# Minibinder variants against a Zooshikella cupin domain-containing protein

The starting design was a helical, 80-residue minibinder lying across the β-strands and neighboring loops of a cupin domain-containing protein from Zooshikella.

Target: MLQKYQQANSGCEGTYYRLVDYVDNIPFKSSFFVVKPGFISRQDQHAAKEIWMVKQGEGLLEYDGQLVPLKAGDTYYFSSNMTHQVRNTGTVDIEIFSTWWD

Starting binder: MKEYTQEEKERAFLRLLRRIAKQDPEFAAELEAMGDDLERIVEVVVEVMAEAFEGDEDFISVFGEDLDELRGEDDEEENQ

The two are predicted to dock like this:
Amino acid sequence: MLQKYQQANSGCEGTYYRLVDYVDNIPFKSSFFVVKPGFISRQDQHAAKEIWMVKQGEGLLEYDGQLVPLKAGDTYYFSSNMTHQVRNTGTVDIEIFSTWWD
Amino acid sequence: MKEYTQEEKERAFLRLLRRIAKQDPEFAAELEAMGDDLERIVEVVVEVMAEAFEGDEDFISVFGEDLDELRGEDDEEENQ
Repeated sequence: MLQKYQQANSGCEGTYYRLVDYVDNIPFKSSFFVVKPGFISRQDQHAAKEIWMVKQGEGLLEYDGQLVPLKAGDTYYFSSNMTHQVRNTGTVDIEIFSTWWD
Repeated sequence: MKEYTQEEKERAFLRLLRRIAKQDPEFAAELEAMGDDLERIVEVVVEVMAEAFEGDEDFISVFGEDLDELRGEDDEEENQ
């Protein structure tokens, strides 16, 4: 059963998905989240590995302690415990589909 | 109107995972460890993407290069 829930912070909101309906032994989780212009995502760091697929927007990404440009069409892989955070420096929402696992 | 099948979207996502694996041996090992489950994982994640995305334009924004490459492969297959 695909489970969904909503979460919202100032300038950030996301839909989170748990993928338990199709394969019981796969602890994958997914989310689709938005960072509004001028806002910044929470800085995260966790054991789970994560992939970000940028659907829309542009900004500055903290990737492995470095600031790199982020734009639509980009893909990022965060290995275990790699810090990650994105700031929206553009004029439209940053929209990212994410999946993570450990 | 550009429309892609579920199979095309799954192939595009799998190509993305393989590109990451070429750059990261740890991720490559994780894909291999998924074994027979990989096809099912890809299918499920694409279904979730389809629920989050509002149409094929969103898939093109993320997977445009992969979709173009897959169609090039299909053209070669037709010539054989």

Binder helix 1 rested on target I51, M53, T75 and Y77, while helix 2 reached target F28, K49 and W101. Helix 3 and the following loop covered a largely hydrophobic stretch including target L19, I26, F32 and F97, and helix 4 met target M53 and K55.

All structures were computed, and every binding outcome is a prediction from a modeled interface, not a measurement. Substitutions refer to the binder, and each variant was compared with the baseline, the best design up to that point.

## 1. L17->R, E30->Y, F63->H

In simulations, this variant bound far less favorably than the baseline and had no reliable pose. Binder L17 and F63 had only grazed target I51 and M53, respectively, while E30 had formed a salt bridge with target K49 and a hydrogen bond to W101. Putting polar groups near hydrophobic ones may have hurt, but no substitution was isolated.

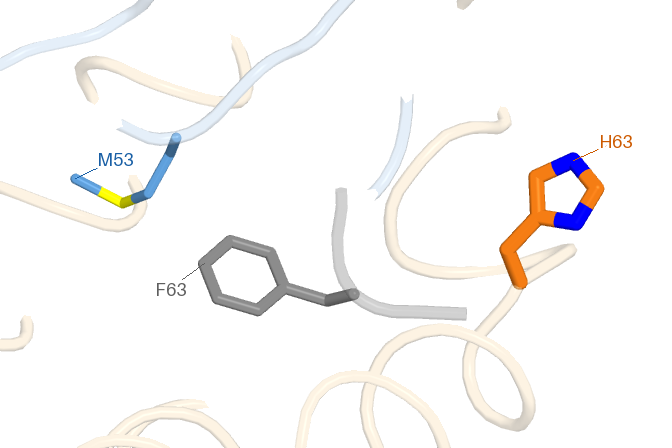
F63->H overlaid on the earlier pose near target M53, with the old side chain gray, the new one orange and target residues blue. Here and below, any dashes link polar atoms that lie close in one sampled model; the description keeps to bonds found in a majority of the models.

## 2. M34->I, F53->E

The predicted interaction suffered badly, and the binder could not be placed with confidence. Binder M34 had touched target F28, and loop residue F53 had rested against target F32, K55 and F97. A carboxylate plausibly suited that aromatic patch poorly, although M34->I may also have contributed.

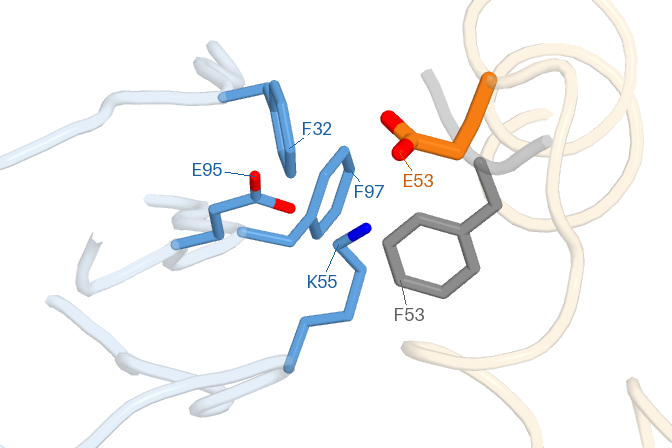
F53->E overlaid on the earlier pose, with target F32, K55, E95 and F97.

## 3. F13->Q, M49->L

The computed effect on binding was strongly unfavorable, leaving no dependable pose. Binder F13 and M49 had both contacted target M53, and M49 also reached F97. Glutamine is polar and leucine is branched, so either could have disturbed this hydrophobic cluster.

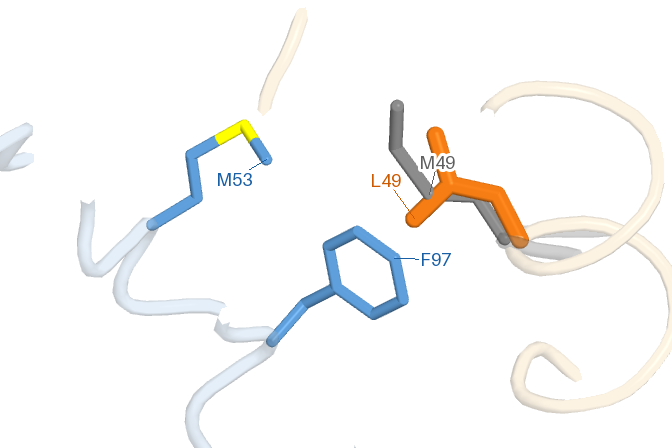
M49->L with target M53 and F97.

## 4. E51->D

This substitution left predicted binding essentially as it was. The shorter acid in helix 3 kept the salt bridge to target K4 and the contact with Y17, to which it added a hydrogen bond. Elsewhere, binder F27 lost touch with target I51. Either acid seemed adequate, and E51 stayed.

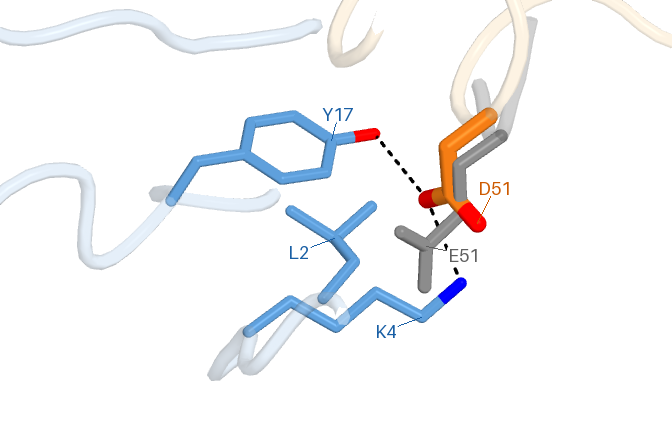
E51->D with target L2, K4 and Y17.

## 5. E30->Q, D37->R, S61->L

In terms of predicted binding, this variant was an improvement, and it became the baseline. Binder Q30 gave up the salt bridge to target K49, kept the hydrogen bond to W101 and added one to the D102 backbone. Binder D24 now paired with target K49 and hydrogen-bonded to Y77.

Binder R37 traded contact with target I26 for a hydrogen bond to the target's D24 backbone. In helix 4, L61 replaced serine's hydrogen bond to the target K55 backbone with packing against A72 and G73. The added nonpolar contact may have helped, but the credit could not be divided.

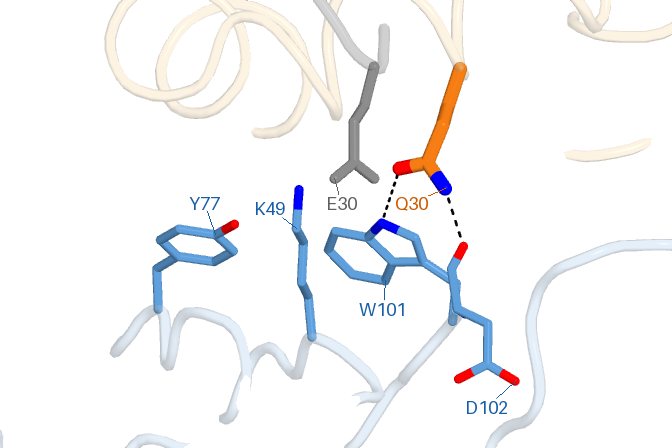
E30->Q with target K49, Y77, W101 and D102.

## 6. I20->D, D24->L, Q30->D

With these substitutions, the complex was expected to form far less readily, and its pose was uncertain. Binder I20 had lain against target I51 and Y77, where a charge would probably be costly to bury. Leucine could not reproduce binder D24's polar bonds to target K49 and Y77, and D30 may have been too short to replace Q30's.

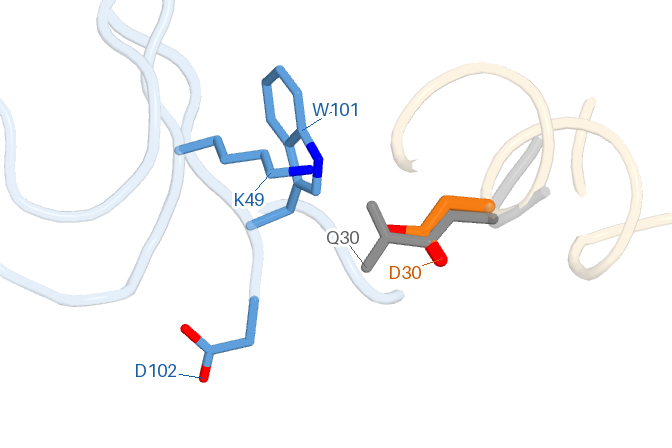
Q30->D overlaid on the earlier pose, with target K49, W101 and D102.

## 7. L17->N, F53->M

The modeled variant bound much less favorably than the baseline and lacked a trustworthy pose. Binder L17 had been touching target F28, and F53 had met target K55 and F97. Asparagine removed a hydrophobic side chain and methionine removed a flat ring, and either loss could have mattered.

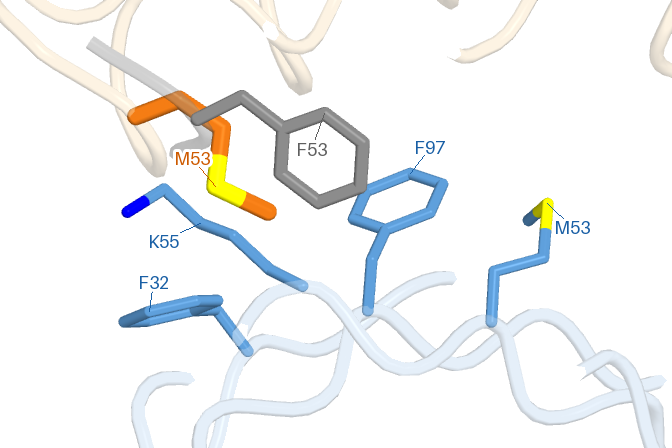
F53->M with target F32, M53, K55 and F97.

## 8. E26->Y, M49->W, V62->S

The computed interaction suffered severely, with no clear placement of the binder. Tyrosine removed binder E26's charge, which had paired with target K49. Binder M49 and V62 had both touched target M53, so tryptophan may have crowded that area while serine reduced its hydrophobic cover.

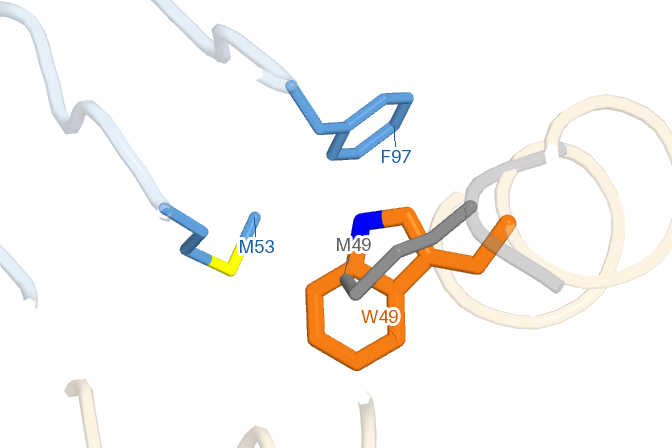
M49->W with target M53 and F97.

## 9. E26->S, R37->Y

The predicted effect on binding was negligible, so the baseline stood. Binder S26 hydrogen-bonded to target K49 in place of the salt bridge, and binder D24's salt bridge to that lysine also disappeared. Binder Y37 exchanged a backbone hydrogen bond for contact with target V23. Charge pairing with target K49 appeared dispensable here.

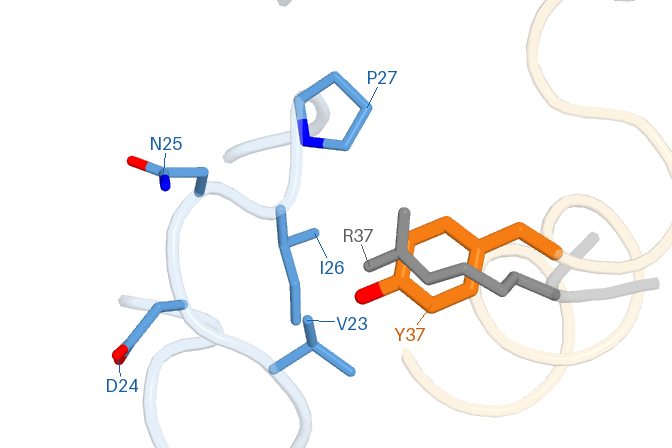
R37->Y with target V23, D24, N25, I26 and P27.

## 10. F27->V

This substitution strengthened predicted binding and was carried forward. In helix 2, F27 had contacted target F28 and W101, whereas V27 nestled against target K49, Y77 and W101. Binder F13, L16 and D24 gained packing with target T99, I51 and Y77, respectively, although D24 lost its salt bridge. The smaller side chain probably let helix 1 and the adjoining loop settle more snugly.

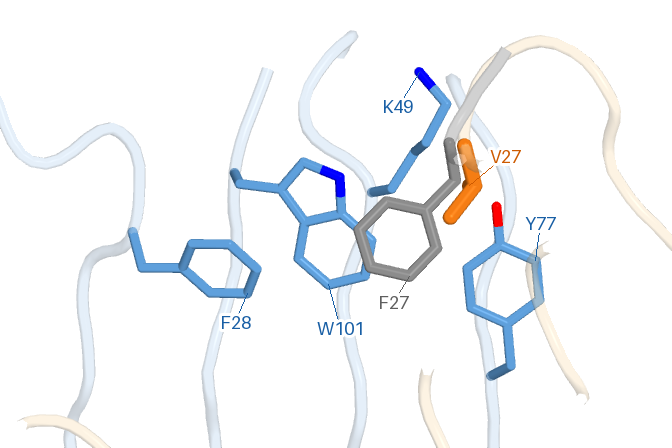
F27->V with target F28, K49, Y77 and W101.

## 11. F13->M, A52->L

For predicted binding, this pair was a step backward, and it was dropped. Binder F13 had rested on target M53 and T99, but methionine only brushed I51 and T99. Binder L52 added target Y17 to alanine's contacts with F32 and F97, while binder M34 lost target P27. Weaker packing at position 13 or crowding at 52 could have been responsible.

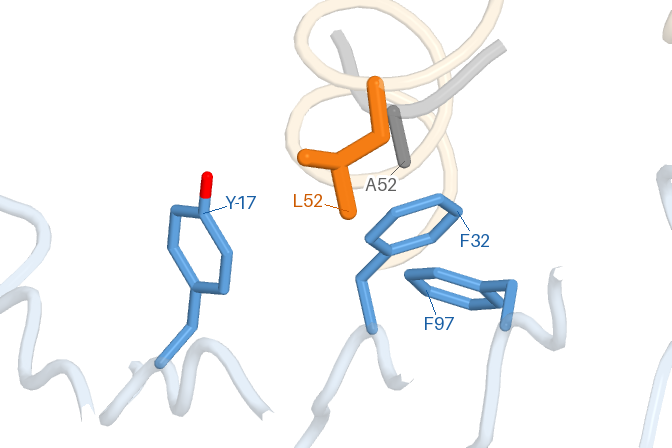
A52->L with target Y17, F32 and F97.

## 12. M49->A

The complex was expected to form about as readily as before, so M49 stayed. Alanine retained target F97 but lost M53, while binder V45 picked up target T99. The long side chain thus seemed unnecessary, which did not mean that branched or bulky replacements would fit.

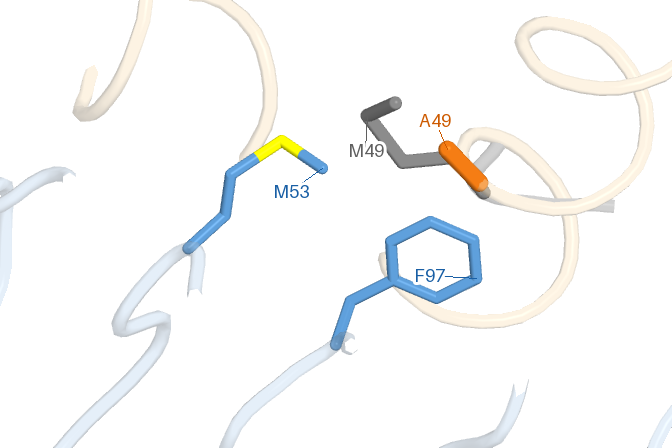
M49->A with target M53 and F97.

## 13. A52->V

In simulations, this variant bound about as favorably as the baseline and was not adopted. Valine kept target F32 and F97 and reached Y17, and binder V45 gained target F97. The site apparently had room for modest growth, but the contacts did not explain why it brought no benefit.

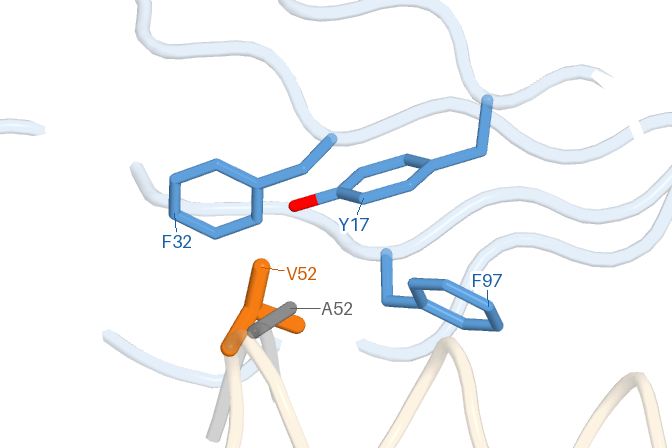
A52->V with target Y17, F32 and F97.

## 14. D24->N, D58->S

The predicted interaction was essentially unaffected, and the baseline was kept. Binder N24 still touched target Y77 but lost the hydrogen bond, and S58 still touched target K55 without the salt bridge. Those polar bonds probably contributed little, as often happens when water competes for them.

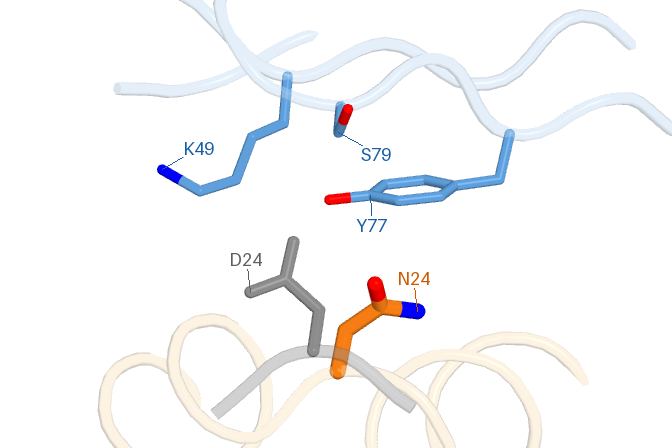
D24->N with target K49, Y77 and S79.

## 15. R37->D

The computed effect on binding was about nil, and R37 was retained. Restoring aspartate removed the hydrogen bond to the target D24 backbone and left no persistent contact. Tolerance of a charge reversal suggested that the gain in variant 5 owed more to Q30, L61 or both.

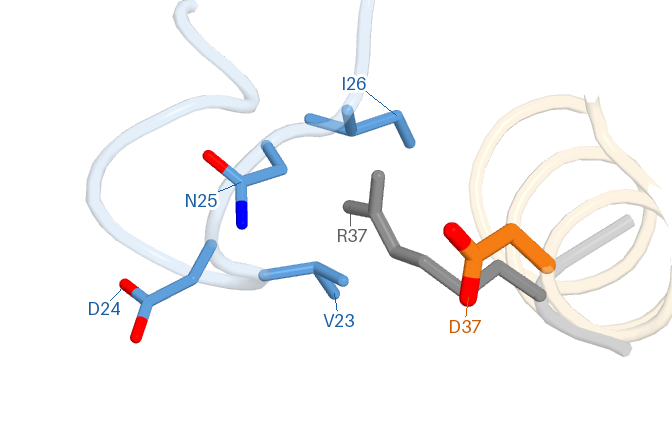
R37->D with target V23, D24, N25 and I26.

## 16. L17->K, D24->N, F53->W

These substitutions greatly weakened predicted binding, and no credible pose emerged. D24->N had been tolerated in variant 14, which pointed toward the other two. Lysine introduced a charge where binder L17 had met target F28, and tryptophan may have been too large for binder F53's place beside target K55 and F97.

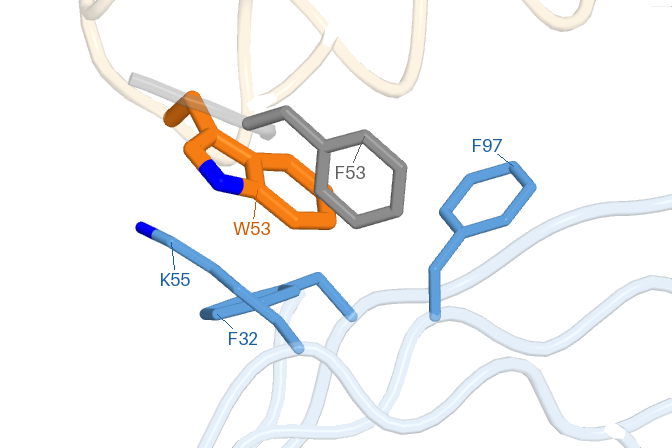
F53->W with target F32, K55 and F97.

## 17. M34->Y, V62->I

In terms of predicted binding, this variant improved on the baseline and replaced it. Binder Y34 kept methionine's contacts with target P27 and F28, and I62 kept valine's with target M53. Elsewhere, binder V45 gained target T99 as F13 lost it, and binder V44 lost target L19. A ring against proline and phenylalanine, or an extra carbon against methionine, may have tightened the fit, but neither was tested alone.

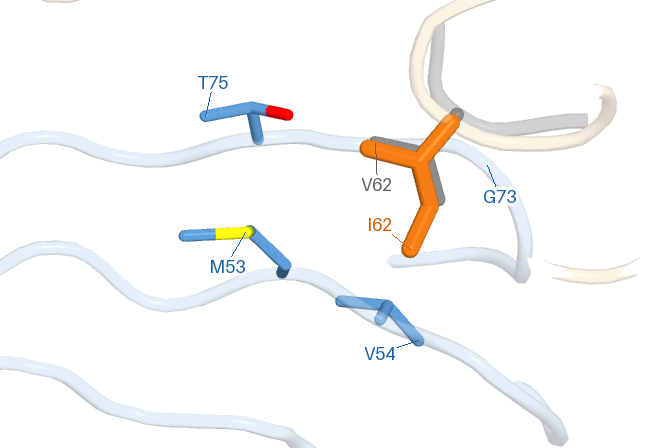
V62->I with target M53, V54, G73 and T75.

## What the target favors

Variant 17 was the best design, with a confidently modeled interface and far better predicted binding than the start. It carried F27->V, E30->Q, M34->Y, D37->R, S61->L and V62->I.

Final binder: MKEYTQEEKERAFLRLLRRIAKQDPEVAAQLEAYGDRLERIVEVVVEVMAEAFEGDEDFILIFGEDLDELRGEDDEEENQ

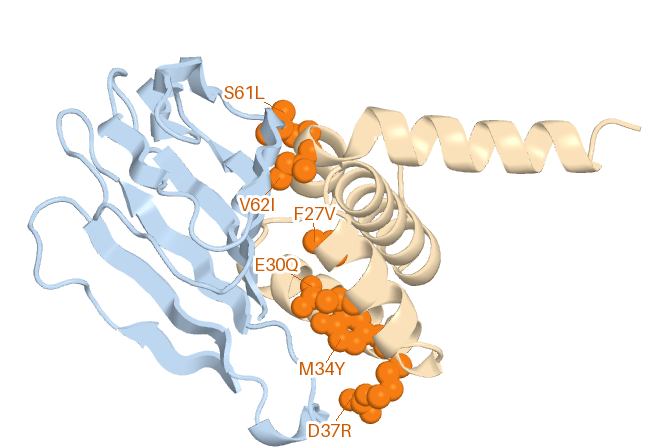
The final complex, with the target pale blue, the binder pale orange and side chains that differ from the start shown as orange spheres.

The predictions favored well-fitted hydrophobic cover: binder F13 and I62 on target M53, I20 on target I51 and Y77, L17 and Y34 on target F28, and F53 beside target F97. Valine in place of phenylalanine at binder position 27 was the only improvement traced to one substitution. Q30, hydrogen-bonding to target W101 and D102, and L61, against target A72 and G73, arrived together in another favored variant.

Binder position 37 was permissive, 49 accepted alanine, 51 took either acid and 52 accepted valine. Salt bridges to target K49 and K55 appeared optional.

The predictions argued against polar or charged residues at binder positions 13, 17, 20 and 62, leucine or tryptophan at 49, and replacing F53. Each of those warnings came from combined substitutions, so the individual causes remained inferences.